Mutational analysis of an antibody Fv modelled against a Parcubacteria methyltransferase

A single tyrosine, flanked by glycine and serine in a short loop, marked the site studied here, with alanines, arginines and glutamates on the helices around it. The target was a methylated-DNA--protein-cysteine methyltransferase from the Parcubacteria group, and the binder was an antibody Fv. All structures and outcomes were computed predictions, and none came from an experiment.

Target sequence: MSRRLQTPEHAFASAVTEVVRSLSRGETVSYAEVARRAGYSGAARAVGSLMRKNHDPSVPCHRVIRSDGRCGEYNGGGEQKKAERLEQEGIALGMRIVAGQKTWYIKQSIV

Starting binder: VH: EVQLQQSGPVLVKPGASVKISCKASGYNFTLYGMHWVRQSNGKSLEWIGRIFPGKGYTSYKHNFKDKASLTVDKSSSTAYMELHSLTSEDSAVYYCARANLEYWGQGTTLTVSS VL: QAVVTQESALTTSPGETVTLTCRSSTGALTDFFFANWVQEKPDHLFTGLIAGTSDRFPGVPARFSGSLIGDKAALTITGAQTEDEAIYFCALQDFLVSVFGGGTKLTVL

Structure prediction before any mutation:
């Protein structure tokens, strides 16, 4: 069924969700790369907002990270939980304390 | 290198349907959406629609919702556009282009003539 | 349905700076439009230059830059070269659809 004439927010969310659902266990991509793959280059912040609002457990939003390698925010229990899920998928991570807060970074190339 | 290779020119009668192909290589086909665009009279470009090869999600411009049907075959990394109920006004060059319009096929000329 | 407007033709000379513009007839939606720029050379040779309003694709010469100026998208060629003679299309997209402009024929003399 075509989704033309749906709201702009629904069309964007559907495109981003298709891209994110294509990510496999053990893969990570940046918010910017998700936006680019969805055809919305420049919309990395909007992708991040969409991922923060995601409540569908079948969408692997934990696999979307910042371009600087930091895991970033995660609706499913914060950055530590995101890091734990990524580690369980075989992603090597480091932790640092920055300005009194724990932050997690992946140890591999960022796409 | 990324390449999008389209099927050859097509001459058909009004009322016919046609299926145009776009074979992708040089990248992971399932990770990027694909646009379809037409150019009439060598001037204007019209966006027809877009498909995401993962689960086949499609979006169409309003005036093309009943004219075009977009599909993919993931095993051959090929996108398809079927055009229906053709009239002479559908004569144009049709292009596939990757998600950000960065890579384009060579075009497929469609001529609808009685 | 928005109409996207571009200059029909512009003329420049080698070494000069030229700016092509692209705007939506609806104006009010430009804060959320993303602009893509595409170059058409003879024999229907289309190449993407810029997406996301300002993001140049790999391999595109640095003389091409994109920006937003008010309610317009702009493509600037700094130090135009004779091989830049081409037709340049913008596509303005909201989150639902993409709309192409009519194209600007750039002549470099």
């Amino acid at each position: 069924m075509s989704r033309r004439l749906q709201t702009p927010e629904h069309a964007f969310a559907s495109a981003v969700t298709e891209v994110v659902r294509s990510l496999s266990r053990g893969e990570t991509v940046s918010y910017a790369e998700v936006a680019r793959r969805a055809g919305y280059s420049g919309a990395a912040r909007a992708v991040g907002s969409l991922m923060r609002k995601n409540h569908d457990p079948s969408v692997p939003c934990h696999r979307v990270i910042r371009s600087d390698g930091r895991c970033g925010e995660y609706n499913g229990g914060g950055e530590q939980k995101k890091a734990e899920r990524l580690e369980q998928e075989g992603i090597a991570l480091g932790m640092r304390i920055v300005a009194g807060q724990k932050t997690w970074y992946i140890k591999q190339s960022i796409v | 290198e990324v390449q999008l290779q389209q099927s050859g020119p097509v001459l058909v009668k009004p009322g016919a349907s046609v299926k145009i192909s776009c074979k992708a290589s040089g990248y992971n086909f399932t990770l990027y959406g694909m646009h379809w665009v037409r150019q009439s009279n060598g001037k204007s470009l019209e966006w027809i629609g877009r498909i995401f090869p993962g689960k086949g999600y499609t979006s169409y411009k309003h005036n093309f919702k009943d004219k075009a049907s977009l599909t993919v075959d993931k095993s051959s990394s090929t996108a398809y556009m079927e055009l229906h109920s053709l009239t002479s006004e559908d004569s144009a060059v049709y292009y596939c282009a990757r998600a950000n319009l960065e890579y384009w096929g060579q075009g497929t000329t469609l001529t609808v003539s009685s | 349905q928005a109409v996207v407007t571009q200059e029909s033709a512009l003329t420049t000379s080698p070494g000069e700076t030229v700016t092509l513009t692209c705007r939506s007839s609806t104006g009010a939606l430009t804060d959320f439009f993303f602009a893509n720029w595409v170059q058409e050379k003879p024999d229907h040779l289309f190449t993407g230059l810029i997406a996301g309003t300002s993001d140049r694709f790999p391999g595109v010469p640095a003389r091409f830059s994109g920006s937003l100026i008010g309610d317009k998208a702009a493509l600037t060629i700094t130090g135009a070269q004779t091989e830049d003679e081409a037709i340049y299309f913008c596509a303005l997209q909201d989150f639902l659809v993409s709309v192409f402009g009519g194209g600007t024929k750039l002549t470099v003399l």

Heavy- and light-chain residues carry the prefixes H: and L:, and target residues carry none. Numbering is sequential along each chain and follows no antibody scheme. Each variant was made from the running best and compared with it. The starting design, which first held that role, could not be placed reliably on the target.

(1) H:N100Q, in CDR-H3, was predicted to make the Fv bind worse. The mutation kept the amide and lengthened the side chain by one methylene. Neither design had a dependable binding mode, so contacts could not explain the difference, and the asparagine stayed.

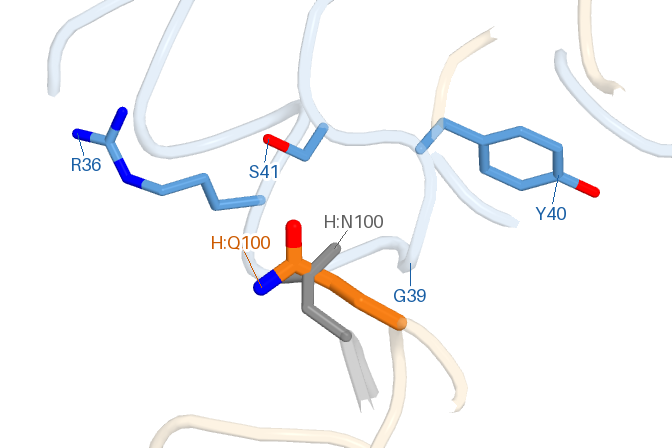
H:N100Q near R36, G39, Y40 and S41, with the old side chain in gray, the new one in orange and target residues in blue. Each close-up shows one of several predicted models, with close polar atoms joined by dashes; the text follows the consensus of the predictions, so the two can differ.

(2) Predicted affinity following H:F52R and H:Y57R turned out higher. With these two CDR-H2 aromatics replaced, a defined binding mode emerged: both arginines hydrogen-bonded to S14, and H:R52 also lay against A15. Long hydrogen-bond donors may have suited this helix face better than rings did, although their separate contributions were unresolved. Both were carried forward.

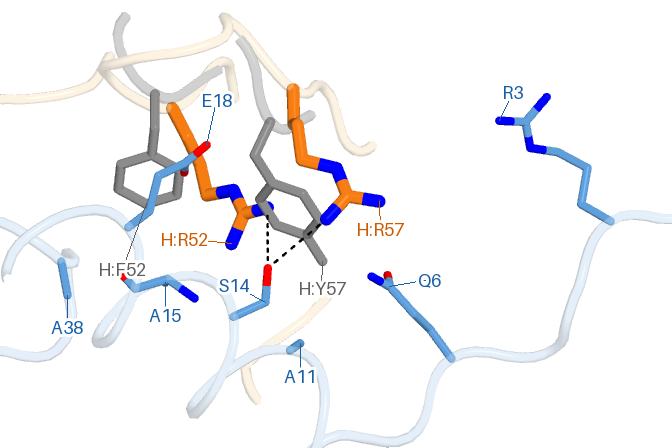
H:F52R and H:Y57R with target residues including S14, A15, E18 and A38.

(3) Against the running best, H:R50G, L:F34D and L:G52S together lowered predicted affinity sharply, and the binding mode became uncertain. H:R50 had only grazed Y40, whereas L:F34 in CDR-L1 had rested on A43 and L:G52 in CDR-L2 had made a main-chain hydrogen bond with S41. A carboxylate is a poor partner for an alanine methyl, and serine might have crowded the close backbone approach, but no single mutation could be blamed. All three were discarded.

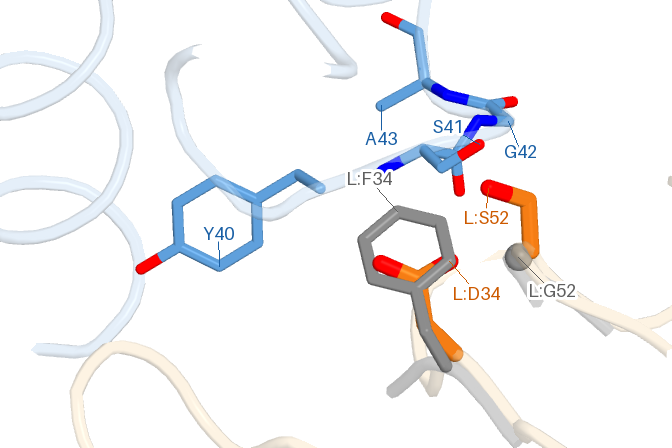
L:F34D and L:G52S, laid onto the earlier design's pose, beside Y40, S41, G42 and A43.

(4) Carrying H:R52P and L:G52Y, the modelled complex appeared far less stable than the running best and had no reliable geometry. Proline could not reproduce the hydrogen bond from H:R52 to S14, while tyrosine added a large ring where L:G52 had met the backbone of S41. Either might have been responsible, and neither was kept.

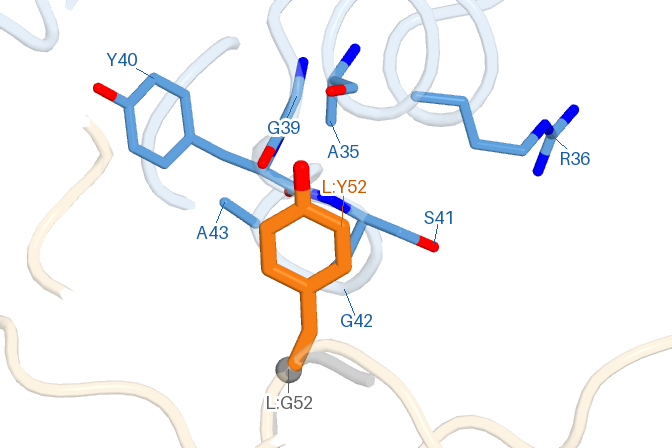
L:G52Y, laid onto the earlier design's pose, with the target segment from G39 to A43 and nearby A35 and R36.

(5) The pair H:Y32F and H:R52Y greatly impaired predicted binding, leaving the Fv without a settled position. In CDR-H1, H:Y32 had hydrogen-bonded to E33 and lain along R36 and R37; phenylalanine retained the ring but lacked the hydroxyl. H:R52Y exchanged the flexible partner of S14 and A15 for a rigid aromatic. The loss plausibly reflected disruption of one or both hydrogen bonds, and the running best stood.

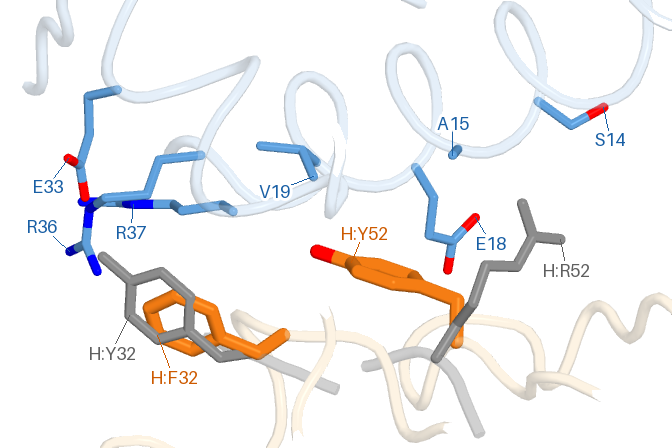
H:R52Y and H:Y32F with target residues including S14, A15, E33, R36 and R37.

(6) H:G33P was predicted to make the Fv bind better. This CDR-H1 glycine had made no persistent contact, whereas the proline ring settled against A38. H:R52 also exchanged its hydrogen bond to S14 for bonds to Y40 and the A38 backbone, and packed against Y40, while H:Y32 lost its contact with R36. Proline probably helped by covering a small nonpolar surface and perhaps by stiffening the loop. It joined the running best.

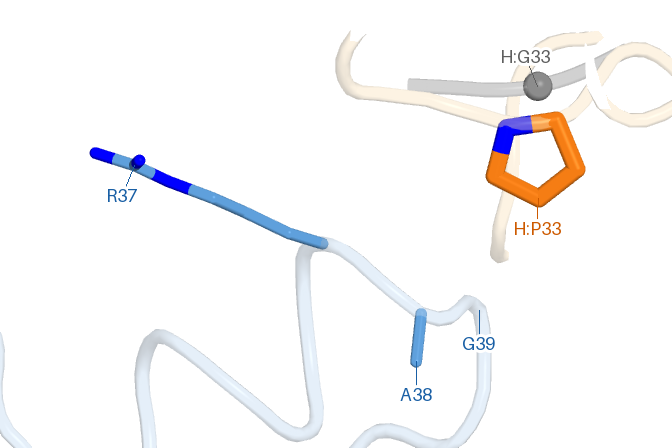
H:G33P beside R37, A38 and G39.

(7) Computed affinity following H:K55R and L:D55E came out higher. L:D55, in CDR-L2, had hydrogen-bonded to S41 and the G42 backbone. The longer glutamate kept the G42 bond, packed against S41 and reached R36 to form a salt bridge. In CDR-H2, a backbone hydrogen bond between H:K55 and E18 gave way to a marginal contact from the arginine. The new ion pair was the likelier source of the gain, but it was not tested alone, and both mutations were retained.

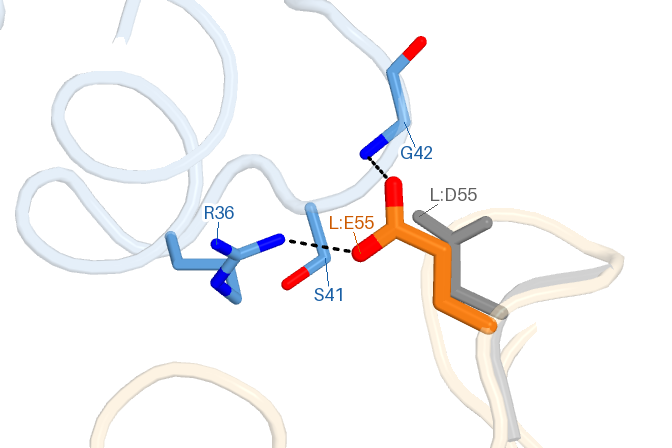
L:D55E with R36, S41 and G42.

(8) Relative to the running best, H:G54R and H:N100F lowered predicted affinity greatly, and no dependable complex remained. H:G54 had merely brushed E18. H:N100, however, had lain against G39 and hydrogen-bonded to the backbones of R36, Y40 and S41, as well as to the S41 side chain. A phenyl ring has no donor or acceptor to serve such a polar niche, which suggested the main cause, although H:G54R could have contributed. The pair was rejected.

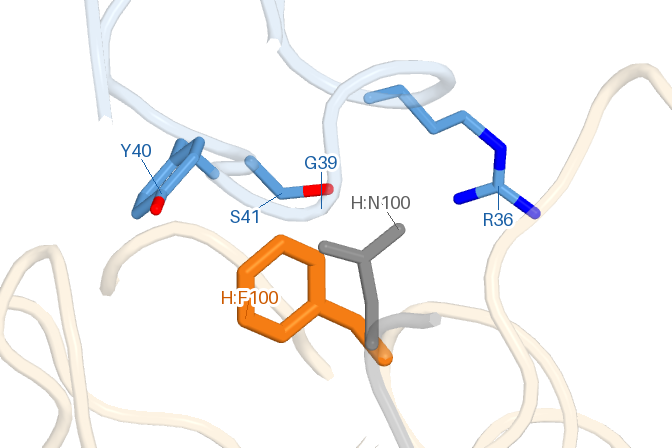
H:N100F with R36, G39, Y40 and S41.

(9) With H:R52F and H:R55K, both reversions to starting residues, the modelled complex appeared less stable than the running best. Phenylalanine packed against A15 and A38 but lacked the arginine's hydrogen bonds to Y40 and the A38 backbone. The lysine sat near the like-charged R21. H:R50 gained a hydrogen bond to Y40, and H:R57 gained packing against S14 and a salt bridge with E18, yet these apparently did not compensate. Both arginines were kept.

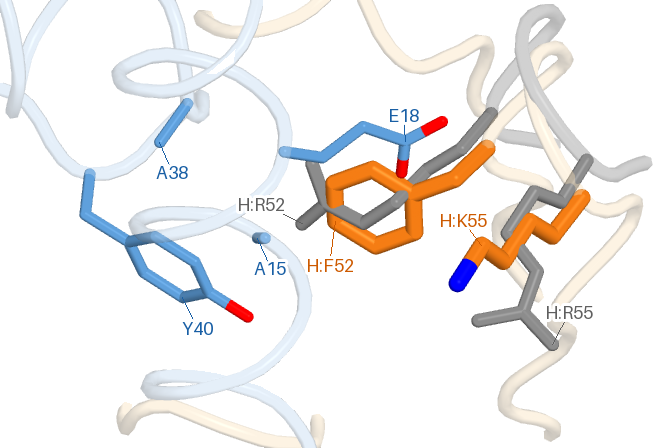
H:R52F and H:R55K with A15, E18, A38 and Y40.

(10) The combination of H:L31E, H:R50G and L:L96M severely impaired predicted binding, and the Fv could no longer be placed with confidence. H:L31 had made only glancing contact with S22 and R37, as had H:R50 with Y40, while L:L96 in CDR-L3 had packed against Q6 and P8. These modest contacts did not readily explain so large a loss. H:R50G had also been present in variant 3, so the arginine may have had a structural role, but this was never isolated. None was adopted.

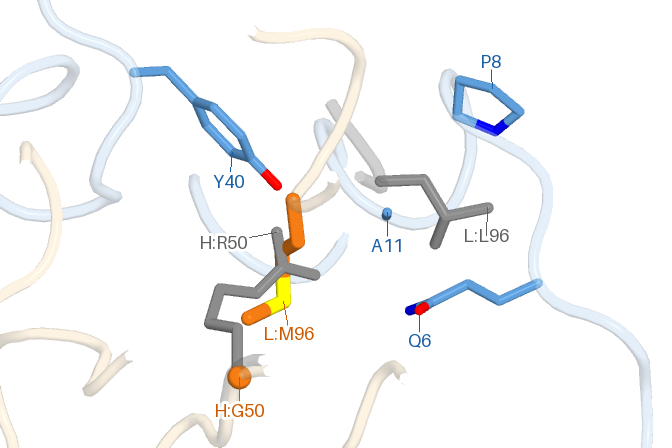
L:L96M and H:R50G, laid onto the earlier design's pose, with Q6, P8, A11 and Y40.

(11) H:G54L was predicted to leave the Fv binding about as well as before. Leucine packed against E18, which the glycine had scarcely reached, and L:L96 gained a contact with A11. The position evidently had room for a side chain, but nonpolar contact with a charged residue seemed to offer little by itself. The running best was unchanged.

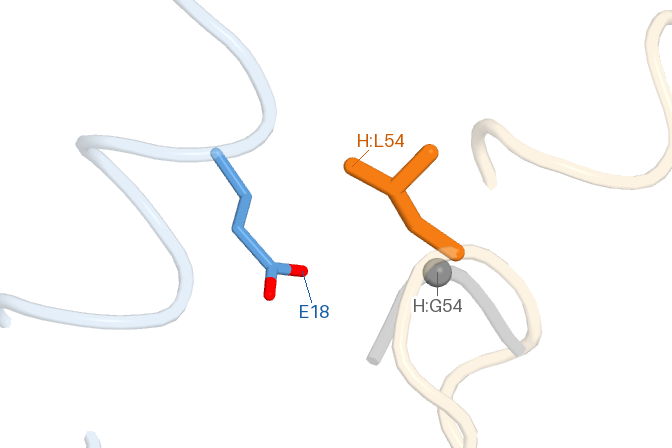
H:G54L beside E18.

(12) Predicted affinity following H:L31M, H:R57V and L:D94R turned out far lower, with no well-defined binding mode. H:L31 had been only loosely associated with S22 and R37, and H:R57 with Q6 and S14, whereas L:D94 in CDR-L3 had packed against P8. Reversing the charge and adding length beside that proline may have disturbed the loop, although the three effects could not be separated. The variant was set aside.

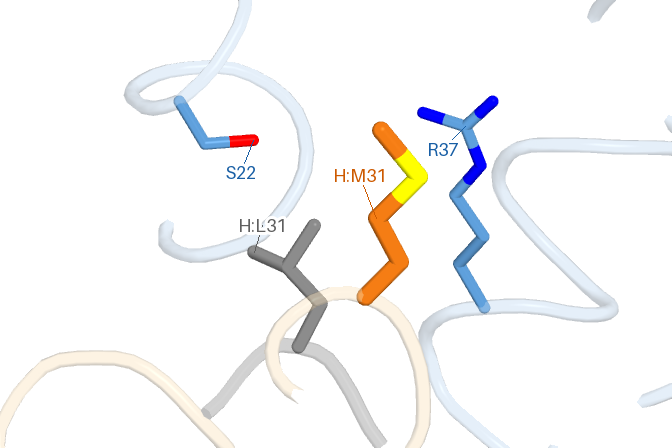
H:L31M with S22 and R37.

(13) Taking the running best as the baseline, H:Y32R, H:P33R and H:G54F lowered computed affinity steeply and left the placement of the Fv uncertain. H:Y32 and H:P33 had packed against R37 and A38, respectively, and H:G54 had been at the fringe of E18. Two new arginines facing a helix that bore R36 and R37 probably brought both repulsion and crowding. The effect of the phenylalanine was unknown, and all three mutations were dropped.

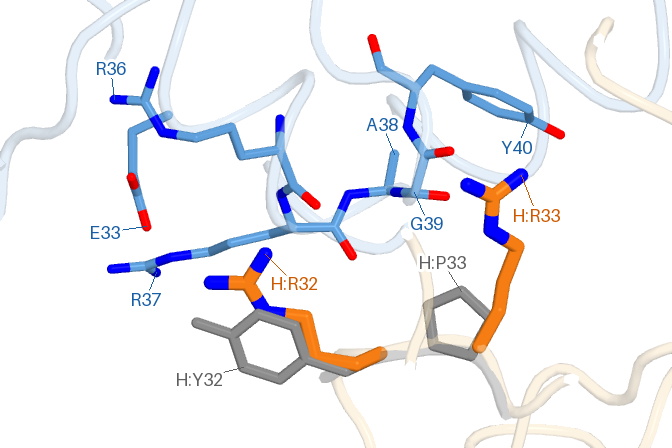
H:P33R and H:Y32R, laid onto the earlier design's pose, with E33 and the target segment from R36 to Y40.

(14) Carrying H:L31T, H:G54L and H:L101Y, the modelled complex appeared more stable than the running best. The smaller threonine packed against R37, which H:L31 had only skimmed, and H:L54 again lay against E18. Position H:101, in CDR-H3, made no lasting target contact with either side chain. Elsewhere, H:R55 formed a salt bridge with E18, H:Y32 regained R36 and H:N100 packed against S41, while H:R52 lost its packing against Y40. Since H:G54L alone had been neutral, the gain presumably required at least one of the other mutations. All three were carried forward.

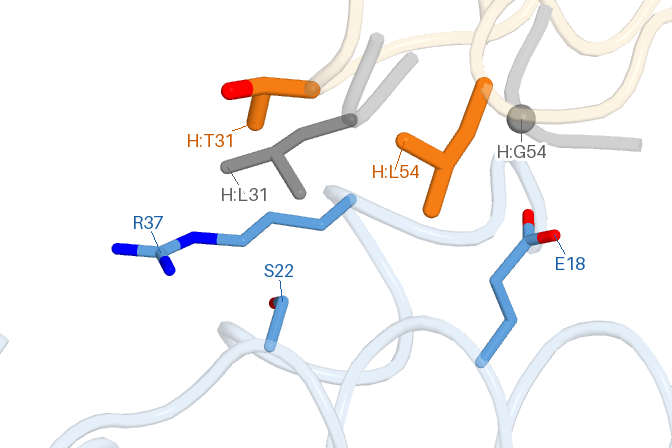
H:L31T and H:G54L with E18, S22 and R37.

(15) The single mutation H:R52G impaired predicted binding. Glycine made no consistent contact, so the hydrogen bonds to Y40 and the A38 backbone disappeared. H:R55 traded its salt bridge with E18 for a backbone hydrogen bond and came near the like-charged R21, and the packing of H:N100 against S41 and of L:L96 against A11 was lost. This variant isolated the value of H:R52, which appeared to support contacts beyond its own, and the arginine was retained.

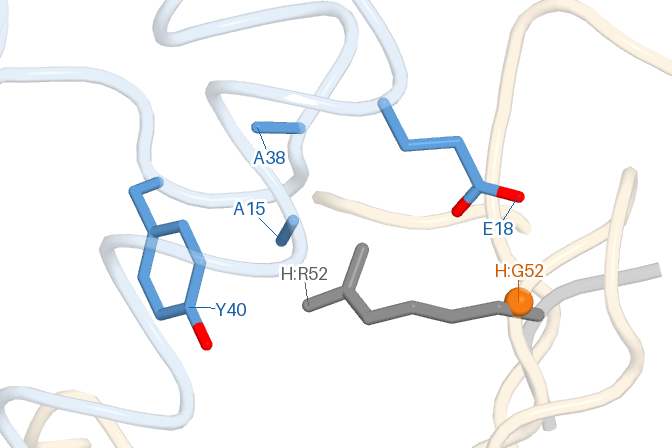
H:R52G with A15, E18, A38 and Y40.

(16) L:F95V, in CDR-L3, was predicted to make little difference to binding. Like phenylalanine, valine packed against P8, F12 and Y40 and kept a backbone hydrogen bond to Y40, though it touched A11 instead of A43. The bond between L:G52 and S41 was lost, as were the contacts of L:L96 with Q6 and P8. This hydrophobic patch seemed to accept a smaller nonpolar residue, but with no advantage the phenylalanine stayed.

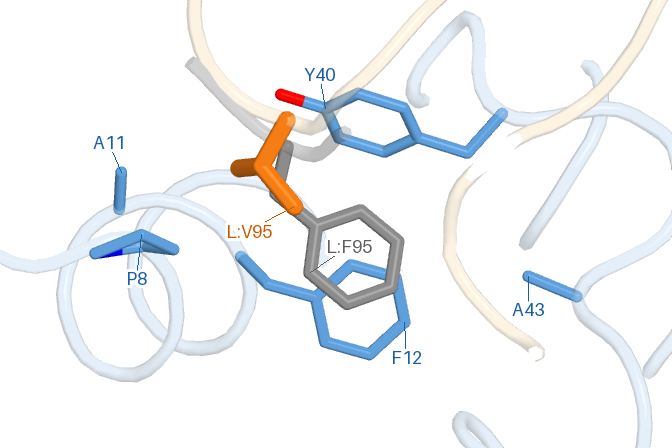
L:F95V with P8, A11, F12, Y40 and A43.

The best design overall was therefore variant 14, which carried H:L31T, H:G33P, H:F52R, H:G54L, H:K55R, H:Y57R, H:L101Y and L:D55E. It was predicted to bind far better than the starting design, with a confidently modelled interface.

Final binder: VH: EVQLQQSGPVLVKPGASVKISCKASGYNFTTYPMHWVRQSNGKSLEWIGRIRPLRGRTSYKHNFKDKASLTVDKSSSTAYMELHSLTSEDSAVYYCARANYEYWGQGTTLTVSS VL: QAVVTQESALTTSPGETVTLTCRSSTGALTDFFFANWVQEKPDHLFTGLIAGTSERFPGVPARFSGSLIGDKAALTITGAQTEDEAIYFCALQDFLVSVFGGGTKLTVL

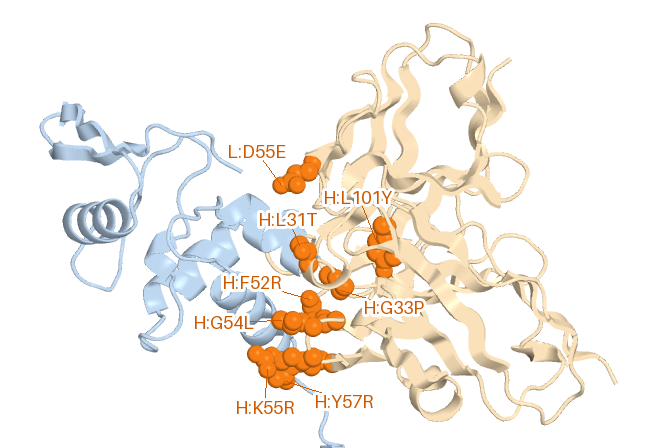
The whole final complex, with the target in pale blue, the binder in pale orange and the side chains that differ from the start as orange spheres.

Overall, the predictions favored a binder that supplied hydrogen bonds to the target segment from R36 to S41, much of it through the target's backbone. This role fell to a compact amide at H:N100 and a long donor at H:R52, supported by L:Q93 at G39 and the backbone of L:G52 at S41. Close packing came from H:T31 and H:Y32 against R37 and from the small, rigid H:P33 against A38 and G39. The nonpolar surface of P8, A11, F12, Y40 and A43 was covered by L:F34, L:F95 and L:L96, with valine about as acceptable as phenylalanine at L:95. Complementary charges completed the interface, with L:E55 reaching R36 and H:R55 reaching E18.

The predictions disfavored removing the arginine at H:52 and, on weaker structural evidence, lengthening the amide at H:100. Other cautions rested on variants with several mutations and were less certain: a ring at H:100, any side chain at L:52, an acid at L:34, glycine at H:50, and arginines at H:32, H:33 or L:94.